Scientist: The target is the biotin carboxyl carrier protein of acetyl-CoA carboxylase from Paenibacillus, possibly just one domain of it: MNASELKEIIQIVIQAPIEQFSLEYETVKLSISKRSLPVSSEENLPSESGYHSKPLMVPHHLERDTQVGTIAAEPESAAPIEIASPTVGIFYSSAEPGEDPLIRVGDSVTETTVVGIVEAMKLFNEIQAGINGVITEILIESGQLVQYDQPLFLVKPVGV

The starting design is a helical minibinder of 66 residues: SSAELLRFIYEIFKKRLEQVDSIEDAYILQGQYYRLVKRIAASSEERREFYRKFRELMKEWKRRNQ

The predicted pose of the binder on its target:
């Protein structure tokens, strides 16, 4: 977990209608309290310091066998790829009001296929698929405000 | 685990939607939380699951506020 992700989680928790929040995730312990109470030390910084009971480094390979017996199978199947918004604005699924959507689930697309339009300040930006594949999911609705880098579509790549 | 974190974030999104009165603000929250799912999920299956969960919350919000 990097600092940017942590910052966003903190912002979300601060704005949420909750009084206290505790999270243990990987090696991170996060505790947030939004209310000031006349209470002495409810919060401890427990545990992660003070494990210096073994100052000796033992570079020990605790492998049960010394041969490389791992199956080196890399996943290379057609995991869906996201088409994200290139800008903030209002998403439209068709080029003109009342027209059919440019793209439906199950449609084939190429790198240059226009899948939607994002309007910002009366400027219309066409969104190209950017990949050859098949649309598997549509994550947004026409008329919806979208943000920079927000996922809009899922595409299953083809030809690979 | 990423799933535990995402389930917690889902509950926060649900509660924040209860405090929102406009569709514009609801869409802003959805975009923020979609981007969190994108960054936190450990697999494409986990991303699809939580994108679906968040879409269902938006549908319910729209139904209540129509």
């Amino acid at each position: 977990m990097n600092a940017s992700e942590l910052k966003e989680i903190i912002q979300i928790v601060i704005q949420a209608p909750i009084e206290q929040f505790s999270l243990e995730y990987e090696t991170v312990k996060l505790s947030i309290s939004k209310r000031s109470l006349p209470v002495s030390s409810e919060e401890n910084l427990p545990s992660e310091s003070g494990y210096h009971s073994k100052p000796l480094m033992v570079p020990h390979h605790l492998e049960r066998d010394t041969q490389v017996g791992t199956i080196a199978a890399e996943p290379e199947s057609a995991a869906p790829i996201e088409i994200a918004s290139p800008t903030v604005g209002i998403f439209y699924s068709s080029a003109e009001p009342g027209e059919d959507p440019l793209i439906r689930v199950g449609d084939s697309v190429t790198e240059t296929t226009v899948v939607g339009i994002v309007e910002a300040m009366k400027l219309f930006n066409e969104i190209q698929a950017g990949i050859n594949g098949v649309i598997t999911e549509i994550l947004i609705e026409s008329g919806q405000l979208v943000q920079y880098d927000q996922p809009l579509f899922l595409v299953k790549p083809v030809g690979v | 685990s990423s799933a535990e974190l995402l389930r917690f974030i889902y509950e926060i999104f649900k509660k924040r939607l209860e405090q929102v009165d406009s569709i514009e603000d609801a869409y802003i929250l959805q975009g923020q939380y979609y981007r969190l799912v994108k960054r936190i999920a450990a697999s494409s299956e986990e991303r699809r699951e939580f994108y679906r969960k968040f879409r269902e919350l938006m549908k319910e919000w729209k139904r209540r506020n129509q």

Which part of the target are we concerned with?

Colleague: The site takes in the target's N-terminal helix, the loop and strand from Ala16 to Tyr25, a patch around Glu82, and the strands and loops from Glu137 to Leu154. It mixes hydrophobic side chains with glutamines and acidic residues. All structures and binding changes here are computed, not measured. The starting design, our first template, has no reliable placement on the target.

Scientist: Take Leu5 to Glu in the binder's first helix, where the leucine has no known partner. Is that a gain or a loss?

Colleague: Neither, by prediction. Trading a hydrophobic side chain for an acid leaves the placement uncertain, and the template stays.

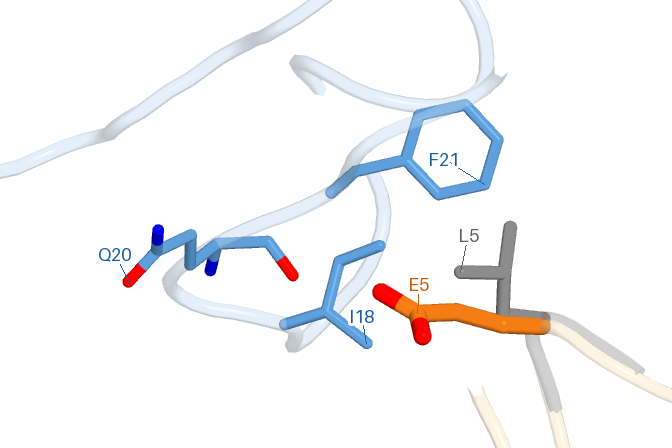
Leu5 to Glu near target Ile18, Gln20 and Phe21, with the old binder laid onto the new pose, the old side chain gray, the new one orange and target residues blue. In every panel, a dashed line is a polar contact in that particular model; only those that persist from model to model count as bonds in the text.

Scientist: What is the expected effect of Lys15 to Arg in the first helix, with Glu24 to Asp and Arg39 to Lys in the second? None has an assignable contact.

Colleague: Essentially no effect is expected, so the template stands. Each mutation preserves charge, and the binder still finds no definite position.

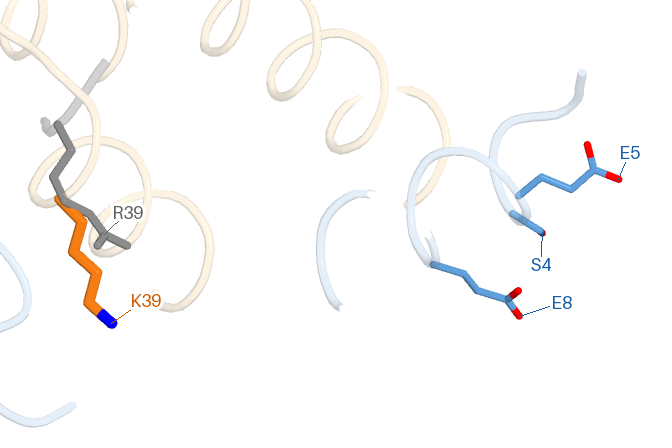
Arg39 to Lys, with target Ser4, Glu5 and Glu8.

Scientist: Do Gly31 to Asn in the second helix and Arg55 to Lys in the third sacrifice binding strength? Their contacts are also unknown.

Colleague: Yes, predicted strength falls, and both are dropped. Without a dependable pose, neither the added bulk at 31 nor the different base at 55 can be blamed.

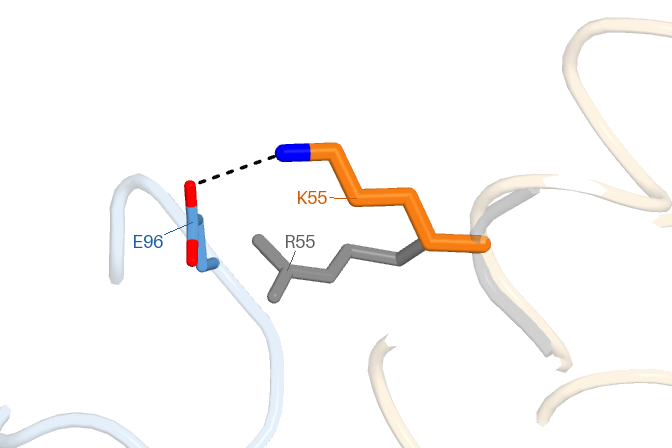
Arg55 to Lys near target Glu96, with the old binder laid onto the new pose.

Scientist: Is a design with Arg55 to Thr and Lys62 to His, at two unplaced third-helix residues, better, worse or the same?

Colleague: Worse, in the prediction, so we keep the template. Losing positive charge might matter against an acidic site, but there are no reliable contacts to check that against.

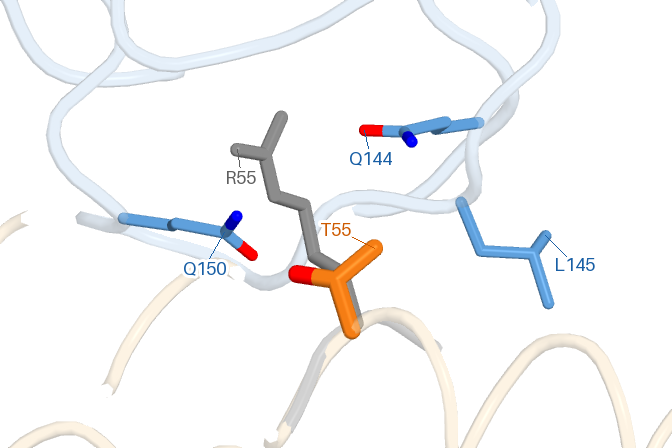
Arg55 to Thr near target Gln144, Leu145 and Gln150, with the old binder laid onto the new pose.

Scientist: With Asp25 to Glu and Tyr27 to Glu, both in the second helix and without established partners, would binding suffer?

Colleague: Yes, it is predicted to, and neither is kept. An extra acid could be unwelcome here, though the binder remains unplaced and the mutations cannot be separated.

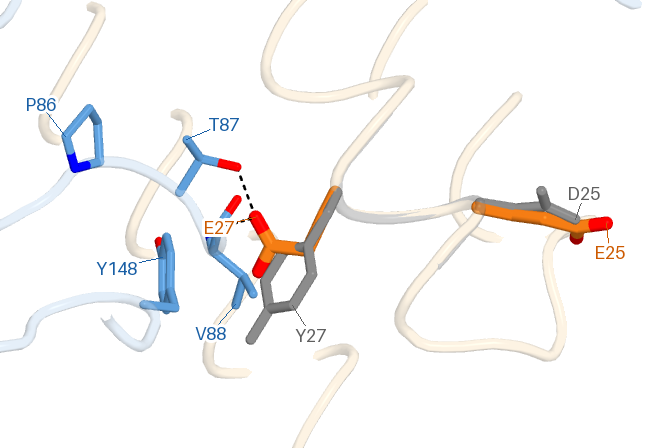
Tyr27 to Glu and Asp25 to Glu near target Pro86, Thr87, Val88 and Tyr148, with the old binder laid onto the new pose.

Scientist: Would Lys15 to Ile and Gln30 to His be a gain or a loss? Again we cannot say what the old residues touch.

Colleague: A predicted loss, leaving the template unchanged. One removes a charge and the other replaces a flexible amide with a ring, but no trustworthy structure explains the result.

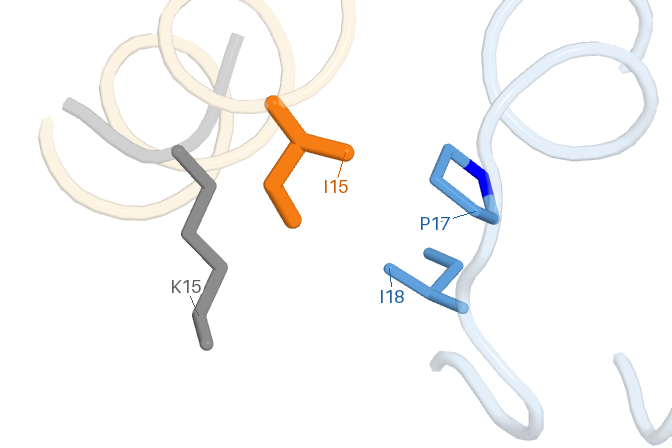
Lys15 to Ile, with target Pro17 and Ile18.

Scientist: What should we expect from Arg35 to Met, at a second-helix position with no defined contacts?

Colleague: About the same binding is expected. A long, uncharged side chain does not settle the pose, and it is not adopted.

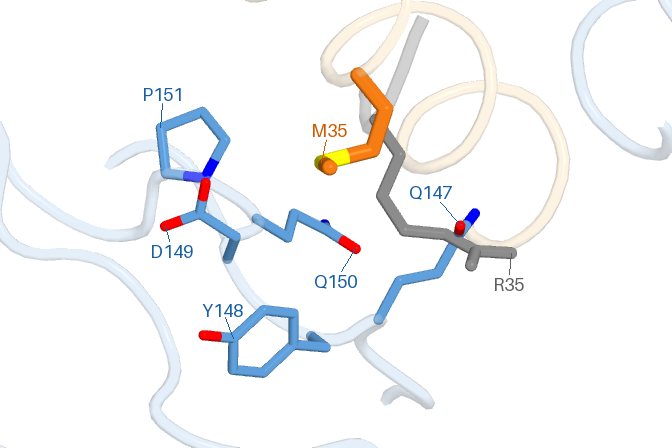
Arg35 to Met, with target Gln147, Tyr148, Asp149, Gln150 and Pro151.

Scientist: Do Arg39 to Phe in the second helix and Arg48 to Thr in the third sacrifice strength? Neither arginine has a known partner.

Colleague: No, predicted strength improves, and this becomes the template. The binder now has a credible pose, with Thr48 against target Leu154, while Phe39 makes no consistent contact. Threonine's methyl group may suit that leucine better than a long charged side chain, but either mutation could be responsible.

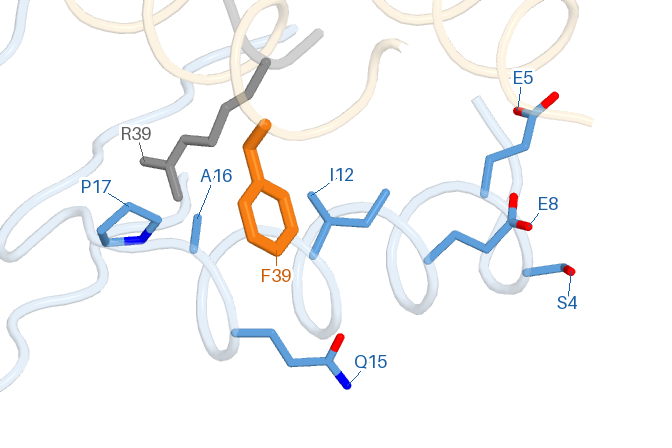
Arg39 to Phe, with target residues including Ile12, Gln15, Ala16 and Pro17.

Scientist: In that template, binder Tyr27 hydrogen-bonds to target Glu141 and lies against Gln144. Is Tyr27 to Ser better, worse or the same?

Colleague: Better, as modelled, and it is carried forward. Ser27 hydrogen-bonds to target Gln144 and touches Leu145. The first helix gains contacts too: binder Leu5 meets target Glu8, binder Ile12 meets target Leu23, and binder Arg16 hydrogen-bonds to target Ser22. Binder Arg35 loses a hydrogen bond to the target's Tyr148 backbone, and binder Arg47 its packing on target Glu82. The smaller side chain probably lets the whole binder settle differently.

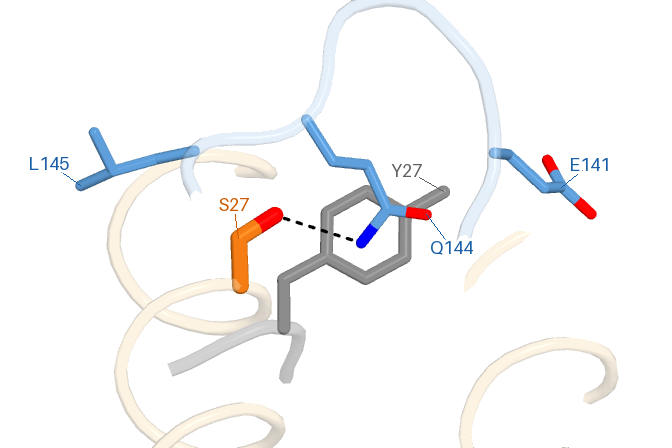
Tyr27 to Ser, with target Glu141, Gln144 and Leu145.

Scientist: Consider Arg35 to Leu, Lys38 to Arg and Arg47 to Lys. Arg35 forms a salt bridge with target Glu19, hydrogen-bonds to Gln147 and the Pro17 backbone, and touches Ile18 and Gln150. Binder Lys38 pairs with target Glu82 and Asp149, and binder Arg47 with Glu82. Would binding suffer?

Colleague: No, it is predicted to improve, and all three enter the template. Leu35 gives up the polar bonds and rests on target Ile18 and Gln147. Arg38 keeps both salt bridges and adds a hydrogen bond to the target's Asp149 backbone, while Lys47 still pairs with Glu82. Binder Leu5 also reaches target Ile9. Leucine plausibly suits the hydrophobic Ile18, and arginine offers more hydrogen-bond donors than lysine, but no single mutation can take the credit.

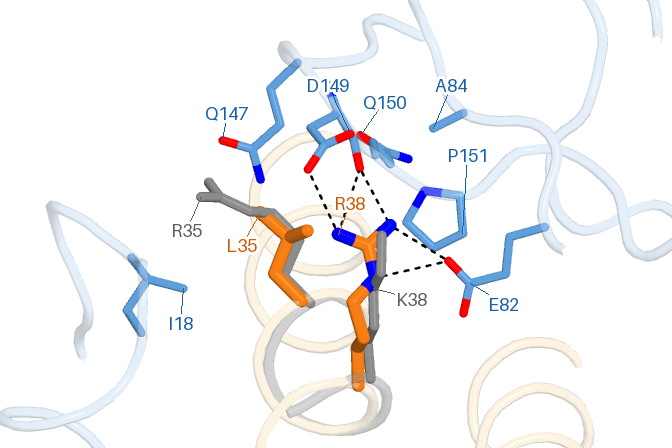
Arg35 to Leu and Lys38 to Arg, with target residues including Ile18, Glu82, Gln147 and Asp149.

Scientist: Ser27 sits against target Gln144 and Leu145, hydrogen-bonding to the former, and Lys47 pairs with target Glu82. Would Ser27 to Tyr with Lys47 to Arg be a gain or a loss?

Colleague: A large predicted loss, and the template stays. The pose becomes unreliable. Both residues were present in an earlier, well-placed design, so context seems to matter. The ring may no longer fit, though the arginine could contribute.

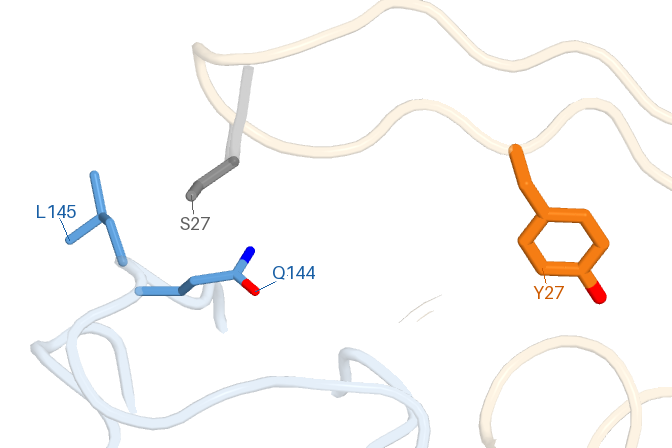
Ser27 to Tyr near target Gln144 and Leu145, with the variant laid onto the earlier design's pose.

Scientist: What is the expected effect of Ser27 to Leu alone, at that same contact with target Gln144 and Leu145?

Colleague: It is expected to diminish binding sharply, with no convincing pose left. Leucine adds bulk and cannot make serine's side-chain hydrogen bond. Since tyrosine has a hydroxyl and also trails serine, size is probably part of the reason. Ser27 stays.

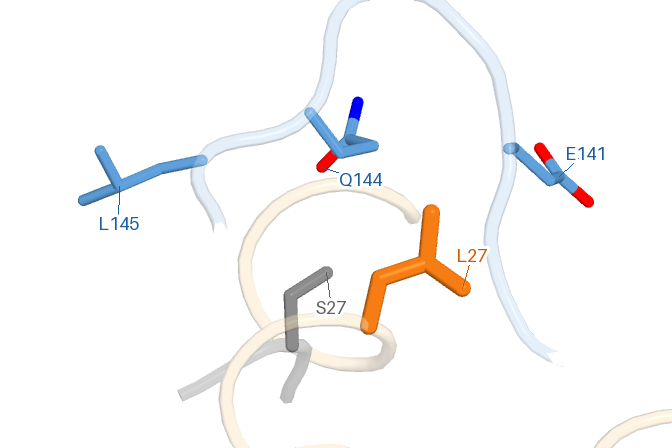
Ser27 to Leu, with target Glu141, Gln144 and Leu145.

Scientist: Binder Tyr51 hydrogen-bonds to target Glu82 and nestles against Leu139, Pro151 and Leu154. Binder Arg55 pairs with target Glu137 and bonds to the Ile138 backbone. Do Tyr51 to His and Arg55 to Asn sacrifice strength?

Colleague: Yes, a great deal in the prediction, and both are rejected. The binder loses its defined position. Histidine is shorter and more polar than tyrosine and may fill that hydrophobic patch poorly, while asparagine cannot form a salt bridge. Their separate effects are unknown.

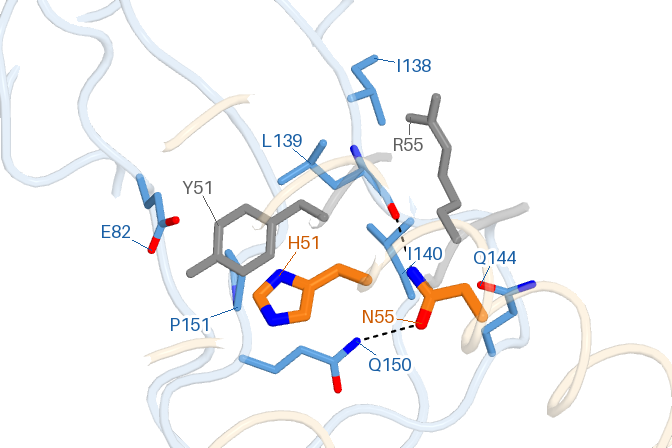
Tyr51 to His and Arg55 to Asn, with target residues including Glu82, Ile138, Leu139 and Pro151.

Scientist: Binder Phe8 touches target Met1, Glu5, Ile9 and Tyr25, and Arg55 still holds target Glu137 and Ile138. Is Phe8 to Leu with Arg55 to Leu better, worse or the same?

Colleague: Predicted to be better, making it the template. Leu8 touches only target Glu5, and Leu55 exchanges the polar bonds for packing on target Leu139. That hydrophobic pairing may help, but the contacts alone do not explain the gain. It does suggest that the salt bridge at 55 is dispensable.

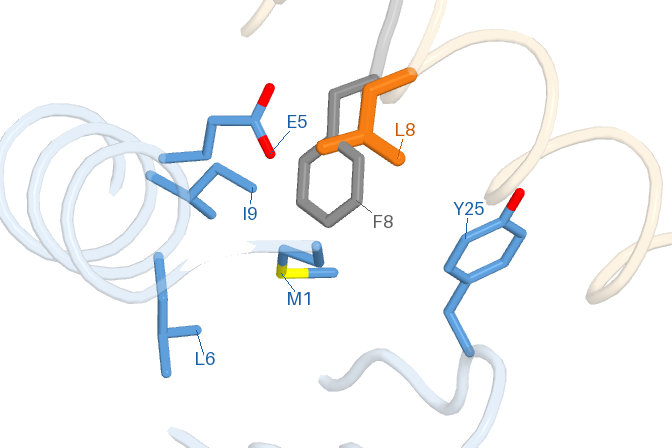
Phe8 to Leu, with target Met1, Glu5, Leu6, Ile9 and Tyr25.

Scientist: Binder Leu5 lies against target Glu8 and Ile9, and Leu55 against target Leu139. With Leu5 to Ile and Leu55 to Met, would binding suffer?

Colleague: Yes, modelled binding weakens, so both leucines stay. Ile5 touches target Glu8 and Ile12, and Met55 spreads across target Leu139, Ile140 and Glu141. Binder Gln30, however, loses its hydrogen bond to the target's Leu139 backbone. Either change of shape might shift the helices enough to outweigh methionine's wider reach.

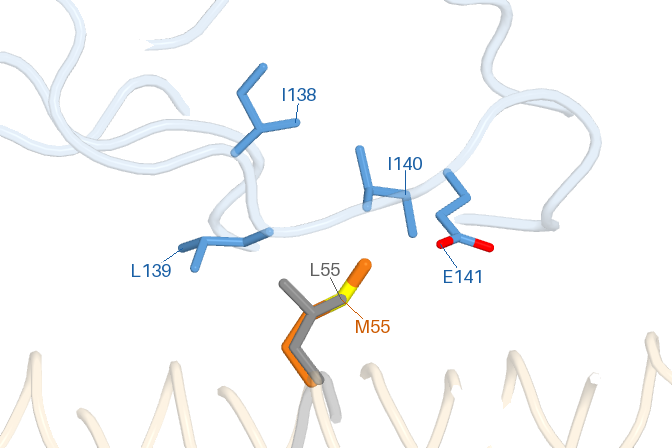
Leu55 to Met, with target Ile138, Leu139, Ile140 and Glu141.

Scientist: Lys62, late in the third helix, forms a salt bridge with target Glu141. Is Lys62 to Arg a gain or a loss?

Colleague: Neither, as computed, and the template keeps lysine. Arginine preserves the salt bridge and adds some packing on the same glutamate, so either positive side chain appears to serve.

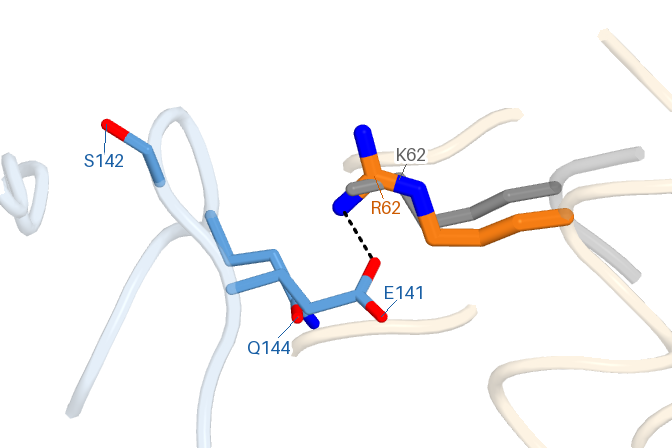
Lys62 to Arg, with target Glu141, Ser142 and Gln144.

Scientist: What is expected from Leu5 to Phe with Gly31 to Pro? Leu5 touches target Glu8 and Ile9, and Gly31's backbone hydrogen-bonds to target Gln147.

Colleague: Greatly diminished binding is expected, and neither is kept. Phe5 meets target Glu8 and Ile12. Pro31 presses on target Gln147 and Gln150 without the hydrogen bond. Binder Ile28 loses target Leu145, and binder Tyr34 loses target Gln150. Proline lacks a backbone NH and distorts helices, making it the likelier cause, although Phe5 is not cleared.

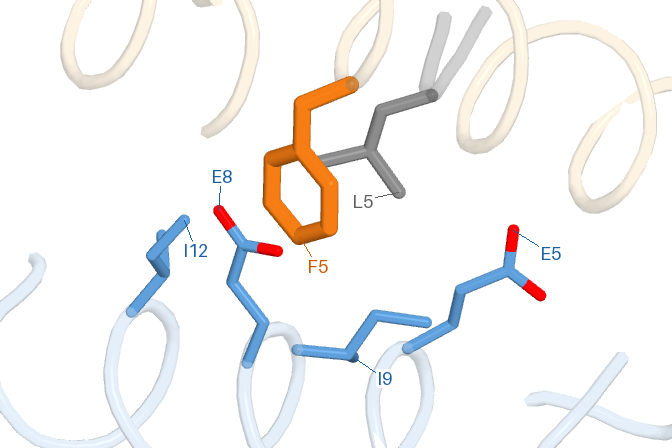
Leu5 to Phe, with target Glu5, Glu8, Ile9 and Ile12.

Scientist: Binder Tyr34 covers target Leu139, Gln150 and Pro151 and hydrogen-bonds to the Leu139 backbone. Does Tyr34 to Gly sacrifice strength?

Colleague: Yes, predicted strength drops steeply, and the template stands. Glycine makes no lasting contact. Removing the ring and hydroxyl presumably leaves a gap, and glycine may also loosen the helix.

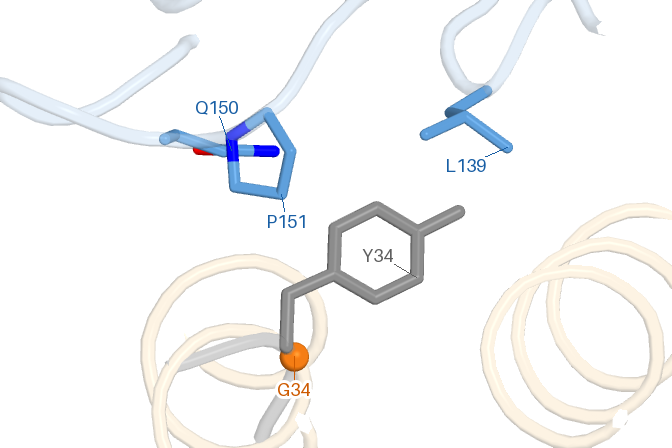
Tyr34 to Gly, with target Leu139, Gln150 and Pro151.

Scientist: Which design is best overall?

Colleague: The current template, which has a confidently modelled interface and is predicted to bind far better than the start. It carries Phe8 to Leu, Tyr27 to Ser, Arg35 to Leu, Lys38 to Arg, Arg39 to Phe, Arg47 to Lys, Arg48 to Thr and Arg55 to Leu: SSAELLRLIYEIFKKRLEQVDSIEDASILQGQYYLLVRFIAASSEEKTEFYRKFLELMKEWKRRNQ

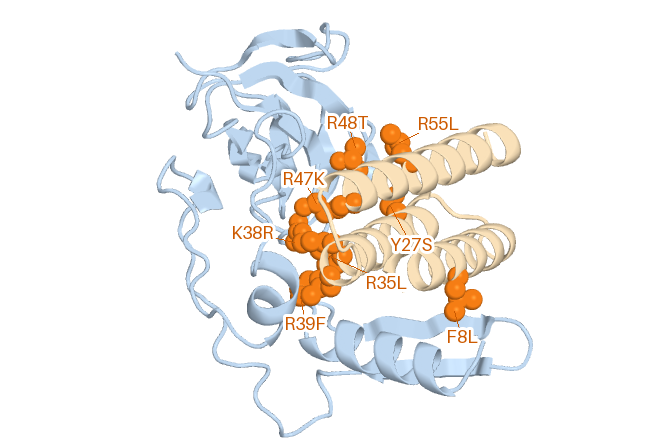
The whole final complex, with the target pale blue, the binder pale orange and the side chains that differ from the start as orange spheres.

Scientist: So what does this target want from a binder?

Colleague: The predictions favor a largely hydrophobic interface with specific polar anchors. The clearest evidence, from single mutations, is for a small polar serine at binder position 27, beside target Gln144 and Leu145, and a tyrosine at 34, over target Leu139 and Pro151.

Combined mutations and the final model support the rest. Binder Tyr51, Thr48 and Leu55 cover the target's Leu139 and Leu154 patch. Binder Leu35 and Phe39 now lie along the target stretch from Ile12 to Ile18, while the first helix's leucines and isoleucines meet the target's helix and adjoining strand. Positive charge is favored where it meets an acid: binder Arg38 and Lys47 at target Glu82, Arg38 also at Asp149, and lysine or arginine at binder 62 opposite target Glu141.

The predictions argue against bulk at 27 and against stripping the side chain from 34. Less certainly, they disfavor proline at 31 and shrinking the aromatic ring at 51.